The target is TsaE from Chromatiaceae, a protein whose bacterial relatives are ATPases that help make the threonylcarbamoyladenosine modification found on certain tRNAs. The sequence used here may be a single domain of it.

Target sequence: MTAPFVADCYLPNETAQLELGRALAPALIGRAGLIFLHGDLGAGKTTLVRGLLRGLGVTGTVRSPTYTLIEPYSIQLADKTTTWPLFHLDLYRLADPRELDELGWRDLRADGGLLLIEWPERGAPLLPAADVSLHLTITASARQLRASGQPSWAAVMAVMQCFSDPQKVQVN

The site has two main helical stretches, one running from Thr15 to Leu28 and the other from Ala154 to Phe163. Around them lie Tyr10 and Leu11 on a strand, and loop residues that include Ile29 to Arg31 and Ser164 to Pro166. Much of this surface is small and nonpolar: Ala23, Pro26, Ala27, Ala154, Ala155, Ala158 and Cys162, with the larger Phe163 nearby. Glu19, Arg22 and Arg31 add charge, and several backbone groups are open to hydrogen bonds.

The binder is a 67-residue minibinder that meets this site with two helices.

Starting binder sequence: QRSEEAEYIYEAIKAAVELLMKRPGQSKSRMEKAIEVLKKYFEADPEYGPEAQKLLNKLEKKLKESQ

The predicted pose of the binder on its target:
Amino acid sequence: MTAPFVADCYLPNETAQLELGRALAPALIGRAGLIFLHGDLGAGKTTLVRGLLRGLGVTGTVRSPTYTLIEPYSIQLADKTTTWPLFHLDLYRLADPRELDELGWRDLRADGGLLLIEWPERGAPLLPAADVSLHLTITASARQLRASGQPSWAAVMAVMQCFSDPQKVQVN
Amino acid sequence: QRSEEAEYIYEAIKAAVELLMKRPGQSKSRMEKAIEVLKKYFEADPEYGPEAQKLLNKLEKKLKESQ
Repeated sequence: MTAPFVADCYLPNETAQLELGRALAPALIGRAGLIFLHGDLGAGKTTLVRGLLRGLGVTGTVRSPTYTLIEPYSIQLADKTTTWPLFHLDLYRLADPRELDELGWRDLRADGGLLLIEWPERGAPLLPAADVSLHLTITASARQLRASGQPSWAAVMAVMQCFSDPQKVQVN
Repeated sequence: QRSEEAEYIYEAIKAAVELLMKRPGQSKSRMEKAIEVLKKYFEADPEYGPEAQKLLNKLEKKLKESQ
């Protein structure tokens, strides 16, 4: 596989969003990179992150770090002795993209971290292209999720294909 | 060669399938889609095929129970 992937799925309710997030955990665990989460206020970006963190074994309250911009997690890998850093960022309140450098995001990724970034457009043009971009669109009481990403991250596409519904109405 | 990506894909599909099988609803079309996806990636795979077949058997059994 040599081309970027694109995948879509329909998420009828919050439970489906949490389940998709949980199912994504094995596609992401142990990897370094940037995952962008796009979508309007209330689109479910944080709900997806909450599901993912649950799939990674995180317990307790998960809220978007709107005030601190970044929330770190130390995830235990399958060997139960190695930990892997994951960072949840929310850039909604970012005043100037240069503040991203003060967060040290480049070092966090270089050291093996996965960065989940809500509102990544607020960090443009300082943020590079994501390894995976997730776009949530509100459709009545449901959500449409579109993912695109680098070929080496095709496990994300595979998960989304399992959640696709052949009877779902396509957007023209 | 043997891709790290194949392991990621198998584990991710397995997790998705297990979550779908726990749903009480009558999502026959989703179970059929999950069967299609699992076959697409692993039906003839020498490393993951045997384990994927066990998962397929569970899915097909669940699909029959939902009729």

On the binder's first helix, Ile9, Ala12, Ile13, Ala15, Ala16 and Leu19 covered the target's helices, while Glu5 and Tyr8 hydrogen-bonded to its backbone. Arg23, in the loop between the helices, formed a salt bridge with target Glu19. On the second helix, Arg30 hydrogen-bonded to the backbone of target Tyr10 and Phe163, and Val37 and Tyr41 added nonpolar contact. A structure prediction model produced every structure and binding outcome described here; none was measured. Each trial was compared with the reference, meaning the best design up to that point, and its substitutions were kept only if the prediction improved.

Trial 1 combined Lys40 to Glu with Tyr41 to Glu, both on the binder's second helix. Computed binding was about level with the reference, which stayed as it was. Lys40 had made only slight contact with target Gln161, and Tyr41 had rested on target Ala158; neither glutamate kept a steady contact. Binder Tyr8 shifted its hydrogen bonding from the backbone of Ile29 to Arg31 and the backbone of Ala27, which may have offset the loss.

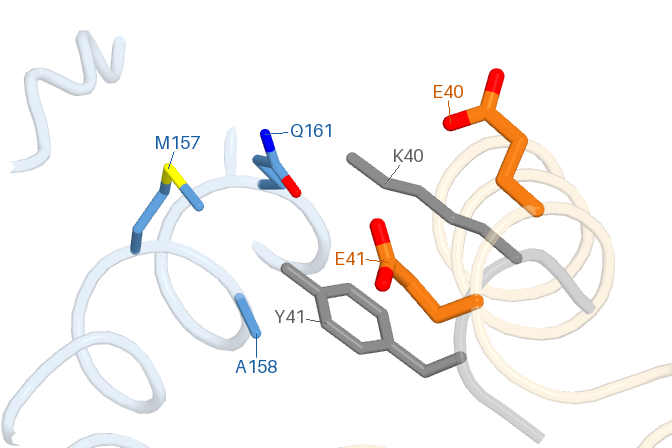
Close-up of Lys40 to Glu and Tyr41 to Glu, with the old side chains in gray, the new ones in orange and target residues Met157, Ala158 and Gln161 in blue. Only one of the repeated predictions is pictured each time, with dashes for its possible hydrogen bonds; only those that persist from model to model count as bonds in the text.

Trial 2 combined Tyr8 to Arg, on the first helix, with Ser29 to Tyr, at the start of the second. The pair was predicted to stabilize the complex, a plain gain, and both substitutions were carried forward. Arg8 kept what Tyr8 had: contact with target Ala27 and Arg31 and a hydrogen bond to the backbone of Ile29, though its charge now sat near the like charge of Arg31. Ser29 had scarcely met target Asp165 and Pro166, whereas Tyr29 lay firmly against both. The larger aromatic surface at 29 may have helped, but the trial cannot separate the two changes.

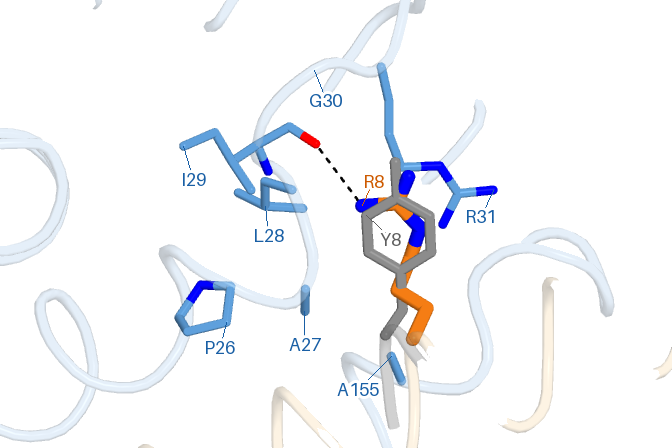
Close-up of Tyr8 to Arg, with target residues Pro26, Ala27, Leu28, Ile29, Gly30, Arg31 and Ala155.

Trial 3 combined Ala12 to Lys with Leu19 to Ile, both on the first helix. The variant was computed to be strongly unfavorable, so the reference was unchanged. Ala12 had nestled against target Pro26 and Ala27, and Leu19 against Arg22 and Ala23. The model could not settle on a reliable arrangement for the variant, so no new contacts can be read. A long, charged lysine in place of a small alanine beside nonpolar residues is a likely part of the problem.

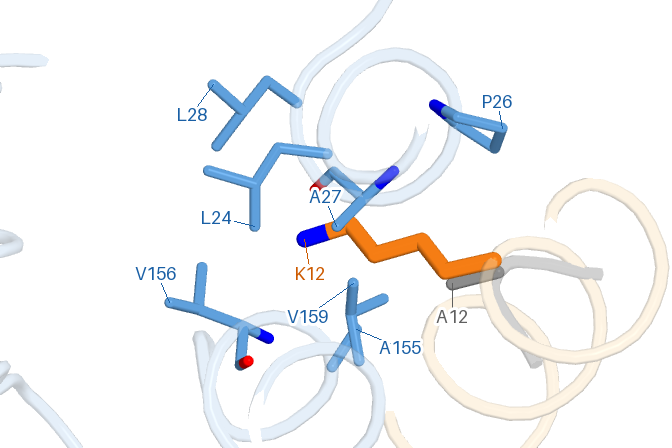
Close-up of Ala12 to Lys, the variant laid onto the earlier design's pose, with target residues Leu24, Pro26, Ala27, Leu28, Ala155, Val156 and Val159.

Trial 4 combined Ala12 to Val with Leu19 to Val. Computed binding went down sharply, and neither valine was kept. The same two contact patches were at stake, Pro26 and Ala27 for residue 12 and Arg22 and Ala23 for residue 19, and again the predicted complex was too uncertain to interpret. Valine is nonpolar, so charge cannot be the whole story at position 12; its extra bulk over alanine may matter, though the change at 19 could also be responsible.

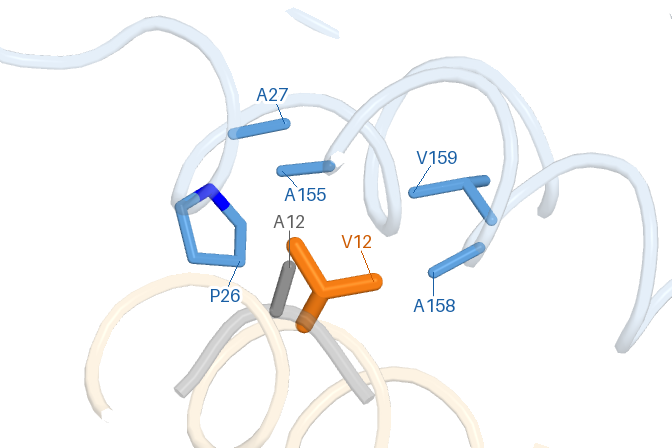
Close-up of Ala12 to Val, with target residues Pro26, Ala27, Ala155, Ala158 and Val159.

Trial 5 combined Arg8 to Gly with Tyr41 to Leu, one on each helix. It scored far below the reference and was set aside. Arg8 had touched target Ala27 and Arg31 and hydrogen-bonded to the backbone of Ile29, while Tyr41 had covered Ala158. No dependable placement emerged for either replacement. Glycine has no side chain with which to replace the arginine's contacts, which probably contributed.

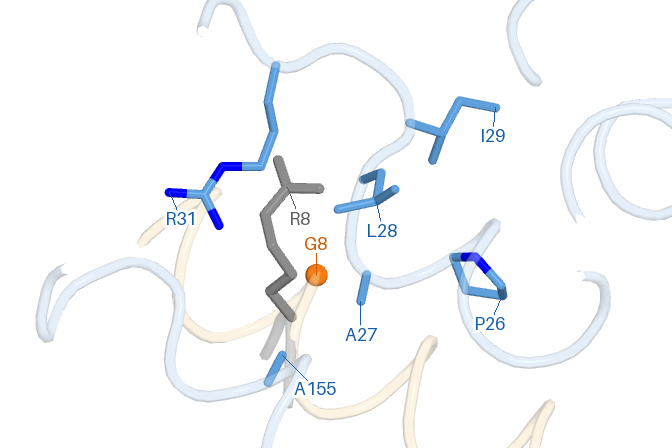
Close-up of Arg8 to Gly, with target residues Pro26, Ala27, Leu28, Ile29, Arg31 and Ala155.

Trial 6 combined Ala15 to Gln with Leu19 to Lys, both on the first helix. The pair was predicted to destabilize the complex by a wide margin, leaving the reference in place. Ala15 had sat against target Pro26, and Leu19 against Arg22 and Ala23. The variant's interface was not resolved with any confidence. Lysine would bring positive charge toward Arg22, a plausible source of repulsion, but the larger, polar glutamine changed at the same time.

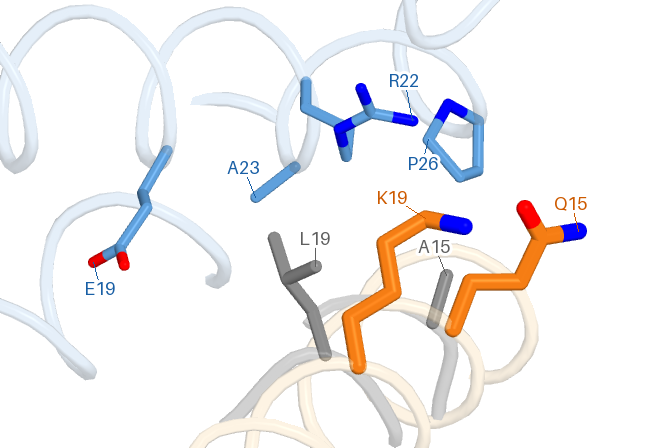
Close-up of Ala15 to Gln and Leu19 to Lys, with target residues Glu19, Arg22, Ala23 and Pro26.

Trial 7 combined Ile9 to Ser, on the first helix, with Tyr29 to Phe, on the second. Computed binding went down plainly, and the reference held. Ile9 had covered target Ala154 and Ala155, but Ser9 reached only Ala155. Tyr29 had met Asp165 and Pro166, while Phe29 kept only the proline. Binder Tyr41 also lost its contact with Ala158, despite a new contact from Lys33 to Cys162. The smaller nonpolar surface at position 9 may account for some of the loss.

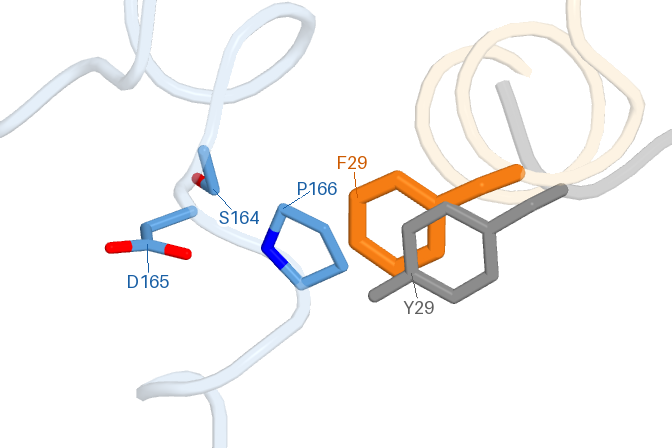
Close-up of Tyr29 to Phe, with target residues Ser164, Asp165 and Pro166.

Trial 8 combined Ile9 to Asn with Ala16 to Lys, both on the first helix. This was computed to be highly unfavorable, and neither substitution was retained. Ile9 had lain along target Ala154 and Ala155, and Ala16 along Cys162 and Phe163. Where the new side chains would go could not be determined. Both changes put polar groups where the reference had nonpolar ones, and the charged lysine facing Phe163 seems an especially poor match.

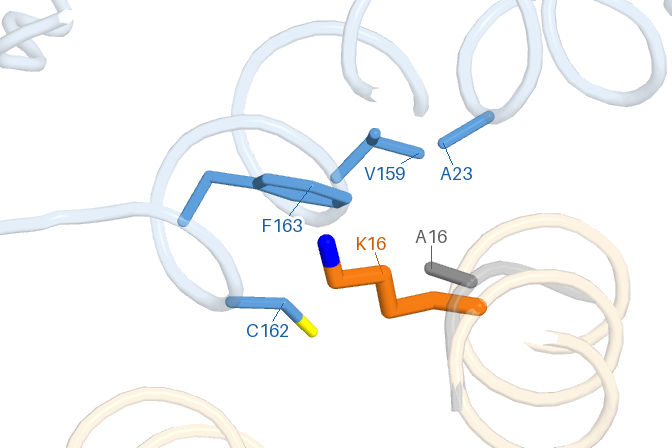
Close-up of Ala16 to Lys, the variant laid onto the earlier design's pose, with target residues Ala23, Val159, Cys162 and Phe163.

Trial 9 combined Arg8 to Gly with Val37 to Ala, the latter on the second helix. The variant scored far below the reference, which carried on unchanged. Here the new contacts could be read: Gly8 had only a faint contact with target Ala155, and the arginine's hydrogen bond to the backbone of Ile29 was gone. Ala37 met Gln161 and Cys162 much more weakly than Val37 had. Both replacements are smaller, and the lost side-chain surface is a reasonable explanation for the result.

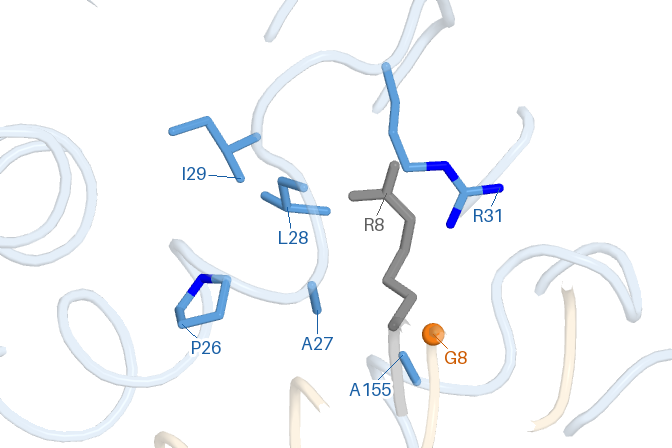
Close-up of Arg8 to Gly, with target residues Pro26, Ala27, Leu28, Ile29, Arg31 and Ala155.

Trial 10 combined Ile9 to Gly with Tyr41 to Arg, one on each helix. Binding was predicted to weaken greatly, so both were discarded. Ile9 had rested on target Ala154 and Ala155, and Tyr41 on Ala158; the model gave no trustworthy picture of what replaced them. Glycine removes the nonpolar side chain at 9, and arginine puts charge in place of an aromatic ring at 41. Either could have contributed.

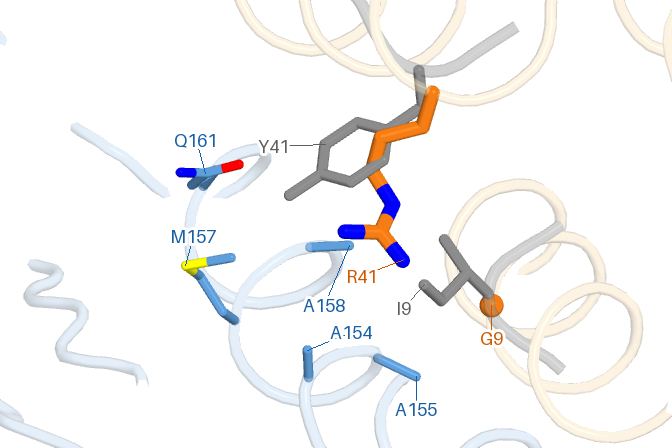
Close-up of Ile9 to Gly and Tyr41 to Arg, with target residues Ala154, Ala155, Met157, Ala158 and Gln161.

Trial 11 combined Ile9 to Thr with Ala12 to Gly, both on the first helix. The pair was computed to be very favorable, far above the reference, and both substitutions were carried forward. Their own contacts actually thinned: Thr9 only grazed target Ala155 and Ala158, and Gly12 had light contact with Ala23, Pro26 and Val159. Meanwhile Arg8 gained contact with Pro26 and a hydrogen bond to its backbone, and Glu11 also met Pro26, though Leu19 lost Ala23. The smaller residue at 12 may have let its neighbors engage Pro26 better, but the separate effect of Thr9 is unknown.

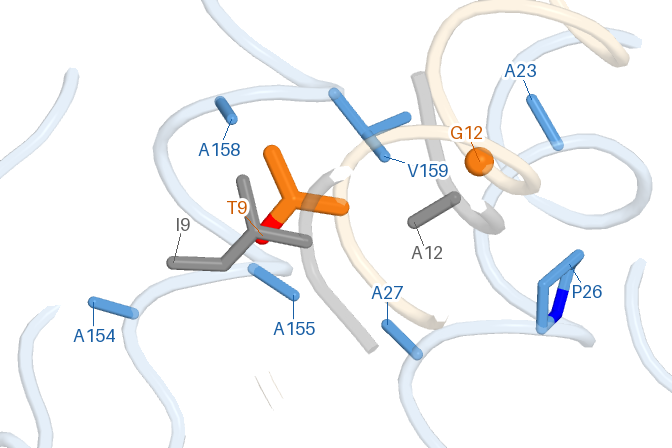
Close-up of Ile9 to Thr and Ala12 to Gly, with target residues Ala23, Pro26, Ala27, Ala154, Ala155, Ala158 and Val159.

Trial 12 combined Glu11 to Ile, on the first helix, with Lys33 to His, on the second. Computed binding went down, a plain loss, and the reference stood. Ile11 kept the contact with target Pro26. Lys33 had touched Ser164; His33 instead met Pro166 and hydrogen-bonded to the backbone of Gln161. Binder Glu5 even gained a salt bridge with Arg31 and hydrogen bonds to the backbone of Ala154 and Ala155. These contacts do not explain the decline.

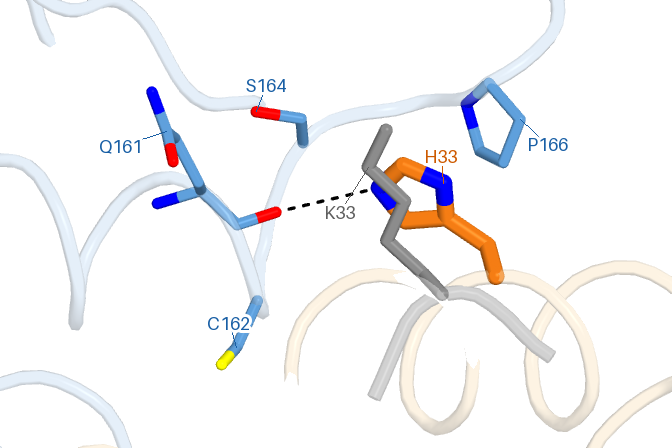
Close-up of Lys33 to His, with target residues Gln161, Cys162, Ser164 and Pro166.

Trial 13 combined Tyr29 to His with Val37 to Phe, both on the second helix. It was predicted to destabilize the complex severely, and neither change was adopted. Tyr29 had covered target Asp165 and Pro166, and Val37 had covered Gln161 and Cys162. The new interface could not be defined. Phenylalanine is considerably larger than valine and may not have fitted at 37, while histidine offers a smaller, more polar ring than tyrosine at 29.

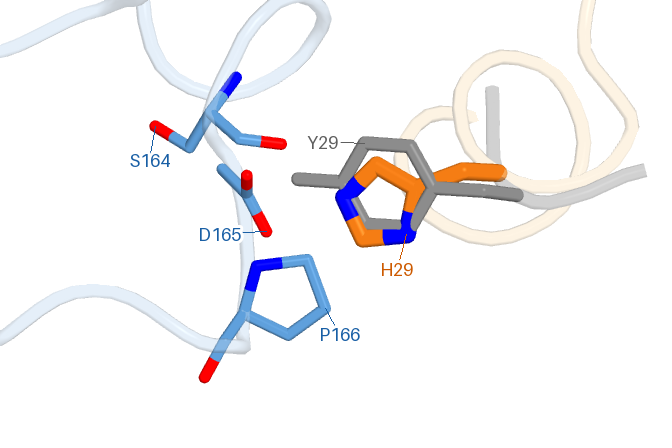
Close-up of Tyr29 to His, the variant laid onto the earlier design's pose, with target residues Ser164, Asp165 and Pro166.

Trial 14 combined Arg8 to Trp with Gly12 to Ile, both on the first helix. The variant fell far below the reference in computed binding and went no further. Arg8 had hydrogen-bonded to the backbone of target Pro26 and Ile29 and touched Pro26, Ala27 and Arg31, while Gly12 had made light contact with Ala23, Pro26 and Val159. The predicted arrangement was too unsure to show what took over. Two bulky side chains replacing a flexible arginine and a glycine may simply have been hard to accommodate.

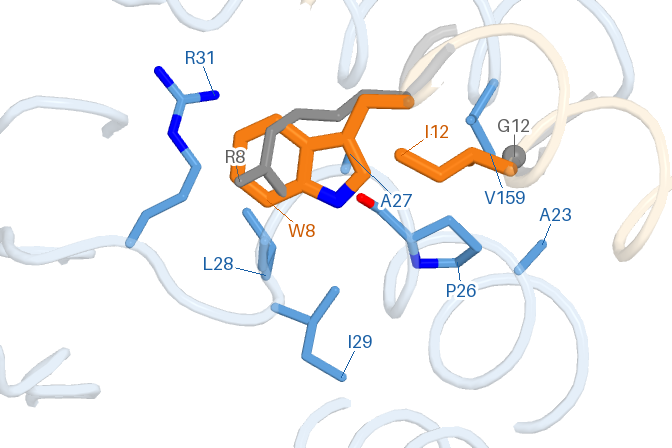
Close-up of Arg8 to Trp and Gly12 to Ile, the variant laid onto the earlier design's pose, with target residues Ala23, Pro26, Ala27, Leu28, Ile29, Arg31 and Val159.

Trial 15 combined Arg8 to Trp with Gly12 to Leu. Once more the computed effect was strongly unfavorable, and the reference was kept. The contacts at risk were those of trial 14, and again no clear replacement for them could be seen. Leucine has a different shape from isoleucine but similar bulk, so the result fits a shortage of room at 12. With tryptophan present in both trials, however, that remains an inference.

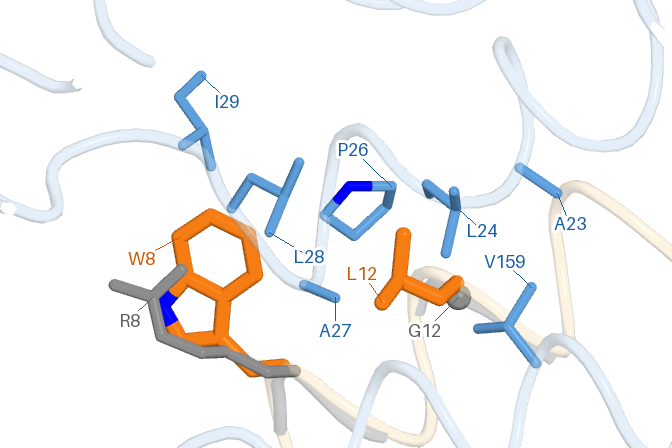
Close-up of Arg8 to Trp and Gly12 to Leu, the variant laid onto the earlier design's pose, with target residues Ala23, Leu24, Pro26, Ala27, Leu28, Ile29 and Val159.

Trial 16 combined Arg8 to Asp with Lys33 to Leu, one on each helix. Computed binding dropped by a large amount, and both were rejected. Arg8 still had its backbone hydrogen bonds to Pro26 and Ile29 at stake, and Lys33 its contact with Ser164. The variant's contacts could not be assigned. An acidic residue near target Arg31 might look attractive on charge alone, but aspartate is much shorter than arginine and may not have covered the same surface.

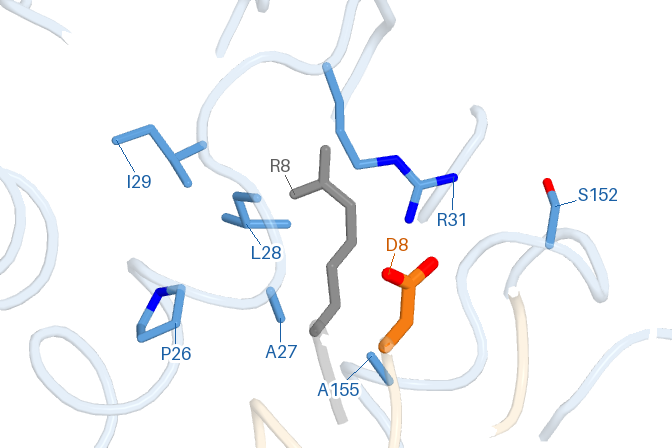
Close-up of Arg8 to Asp, with target residues Pro26, Ala27, Leu28, Ile29, Arg31, Ser152 and Ala155.

Trial 17 combined Glu11 to Thr, on the first helix, with Arg30 to Lys, on the second. The pair was predicted to be heavily destabilizing, and the reference persisted. Thr11 still touched target Pro26, as Glu11 had. Arg30 had lain against Phe163, but Lys30 found no lasting contact. The positive charge was retained at 30, so charge alone evidently did not preserve that contact, and its loss may underlie much of the decline.

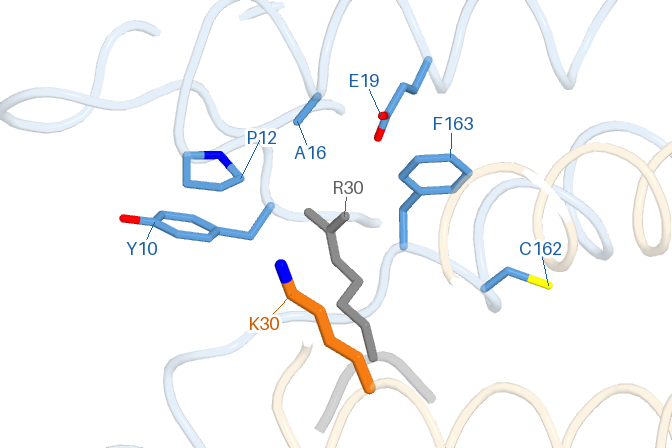
Close-up of Arg30 to Lys, with target residues Tyr10, Pro12, Ala16, Glu19, Cys162 and Phe163.

Trial 18 combined Tyr29 to Ser with Tyr41 to Leu, both on the second helix. It scored far below the reference, and both tyrosines stayed. Ser29 hydrogen-bonded to target Asp165 and still met Pro166, but Leu41 lost both the contact with Ala158 and the hydrogen bond to Gln161 that Tyr41 had made. Arg8 also lost contact with Pro26, although Arg30 gained hydrogen bonds to the backbone of Tyr10 and Phe163. Losing two aromatic side chains at once is a likely cause.

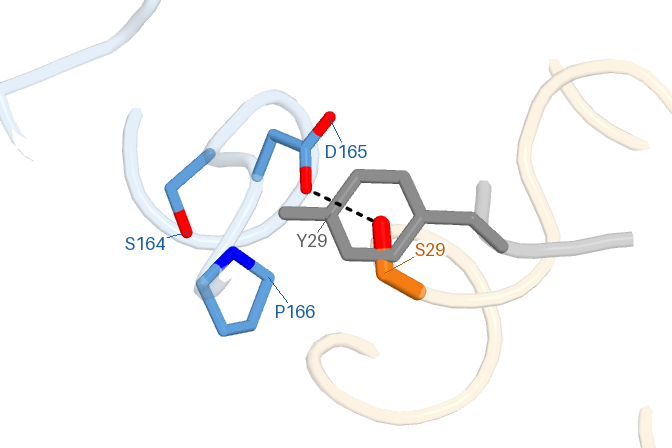
Close-up of Tyr29 to Ser, with target residues Ser164, Asp165 and Pro166.

Trial 19 combined Ala16 to Val with Leu20 to Phe, both on the first helix. The pair was predicted to stabilize the complex, a plain improvement, and both substitutions were carried forward. Val16 kept Ala16's contacts with target Cys162 and Phe163, while Phe20 met Phe163, where Leu20 had made no steady contact. Tyr29 gained a hydrogen bond to Ser164, and Arg30 gained them to the backbone of Tyr10 and Phe163; Ile13 lost Cys162. Added nonpolar and aromatic surface near Phe163 probably helped, though the two changes were not tested apart.

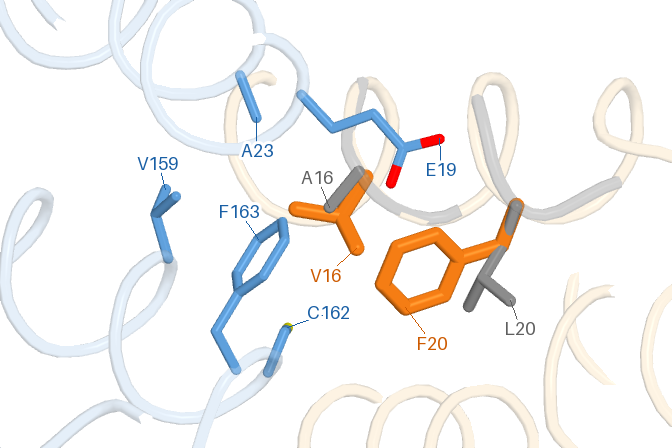
Close-up of Ala16 to Val and Leu20 to Phe, with target residues Glu19, Ala23, Val159, Cys162 and Phe163.

The trial 19 design was the overall best, with computed binding far above the starting design. It carried Arg8, Thr9, Gly12, Val16, Phe20 and Tyr29.

Final binder sequence: QRSEEAERTYEGIKAVVELFMKRPGQSKYRMEKAIEVLKKYFEADPEYGPEAQKLLNKLEKKLKESQ

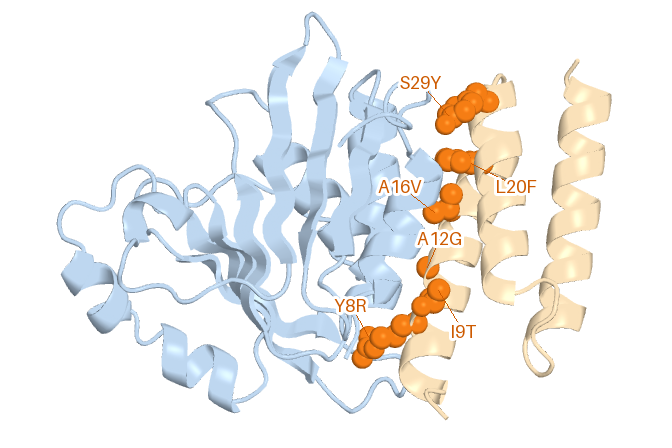
The whole final complex, with the target in pale blue, the binder in pale orange and the side chains that differ from the start shown as orange spheres.

For this target, the predictions favor a first helix that stays slim where it meets Pro26 and Ala23. At position 12, glycine appeared in a much better design, while lysine, valine, isoleucine and leucine all appeared in much worse ones. Bulk there is best avoided, although every test had a partner. Position 8 favors arginine, which can reach the backbone of Pro26 and Ile29; glycine, tryptophan and aspartate all accompanied large losses. Position 9 is less clear: threonine did well beside Gly12, but serine, asparagine and glycine did not in their own pairings.

Toward Cys162 and Phe163, the predictions favor nonpolar side chains at 16 and 20, with valine and phenylalanine the best pair seen and lysine at 16 a poor prospect. Leucine at 19 is worth keeping, since isoleucine, valine and lysine each came with a large loss, though never alone. Glutamine at 15 shared one of those losses, so alanine is the safer choice there.

On the second helix, position 29 favors tyrosine against the Ser164 to Pro166 loop; phenylalanine, histidine and serine all accompanied weaker predicted binding. Arg30 appears to suit Phe163 and the nearby backbone better than lysine, and a mid-sized valine at 37 looks preferable to alanine or phenylalanine, both with the usual caution about paired changes. Tyr41 contributes contact with Ala158 and Gln161, yet glutamate there was tolerated in the starting design, so its importance is uncertain. Evidence at 11 and 33 is thinner still, but it gives no reason to replace the glutamate and lysine. Glu5 and Arg23, never varied, formed salt bridges with target Arg31 and Glu19 in the final model and are sensible to retain.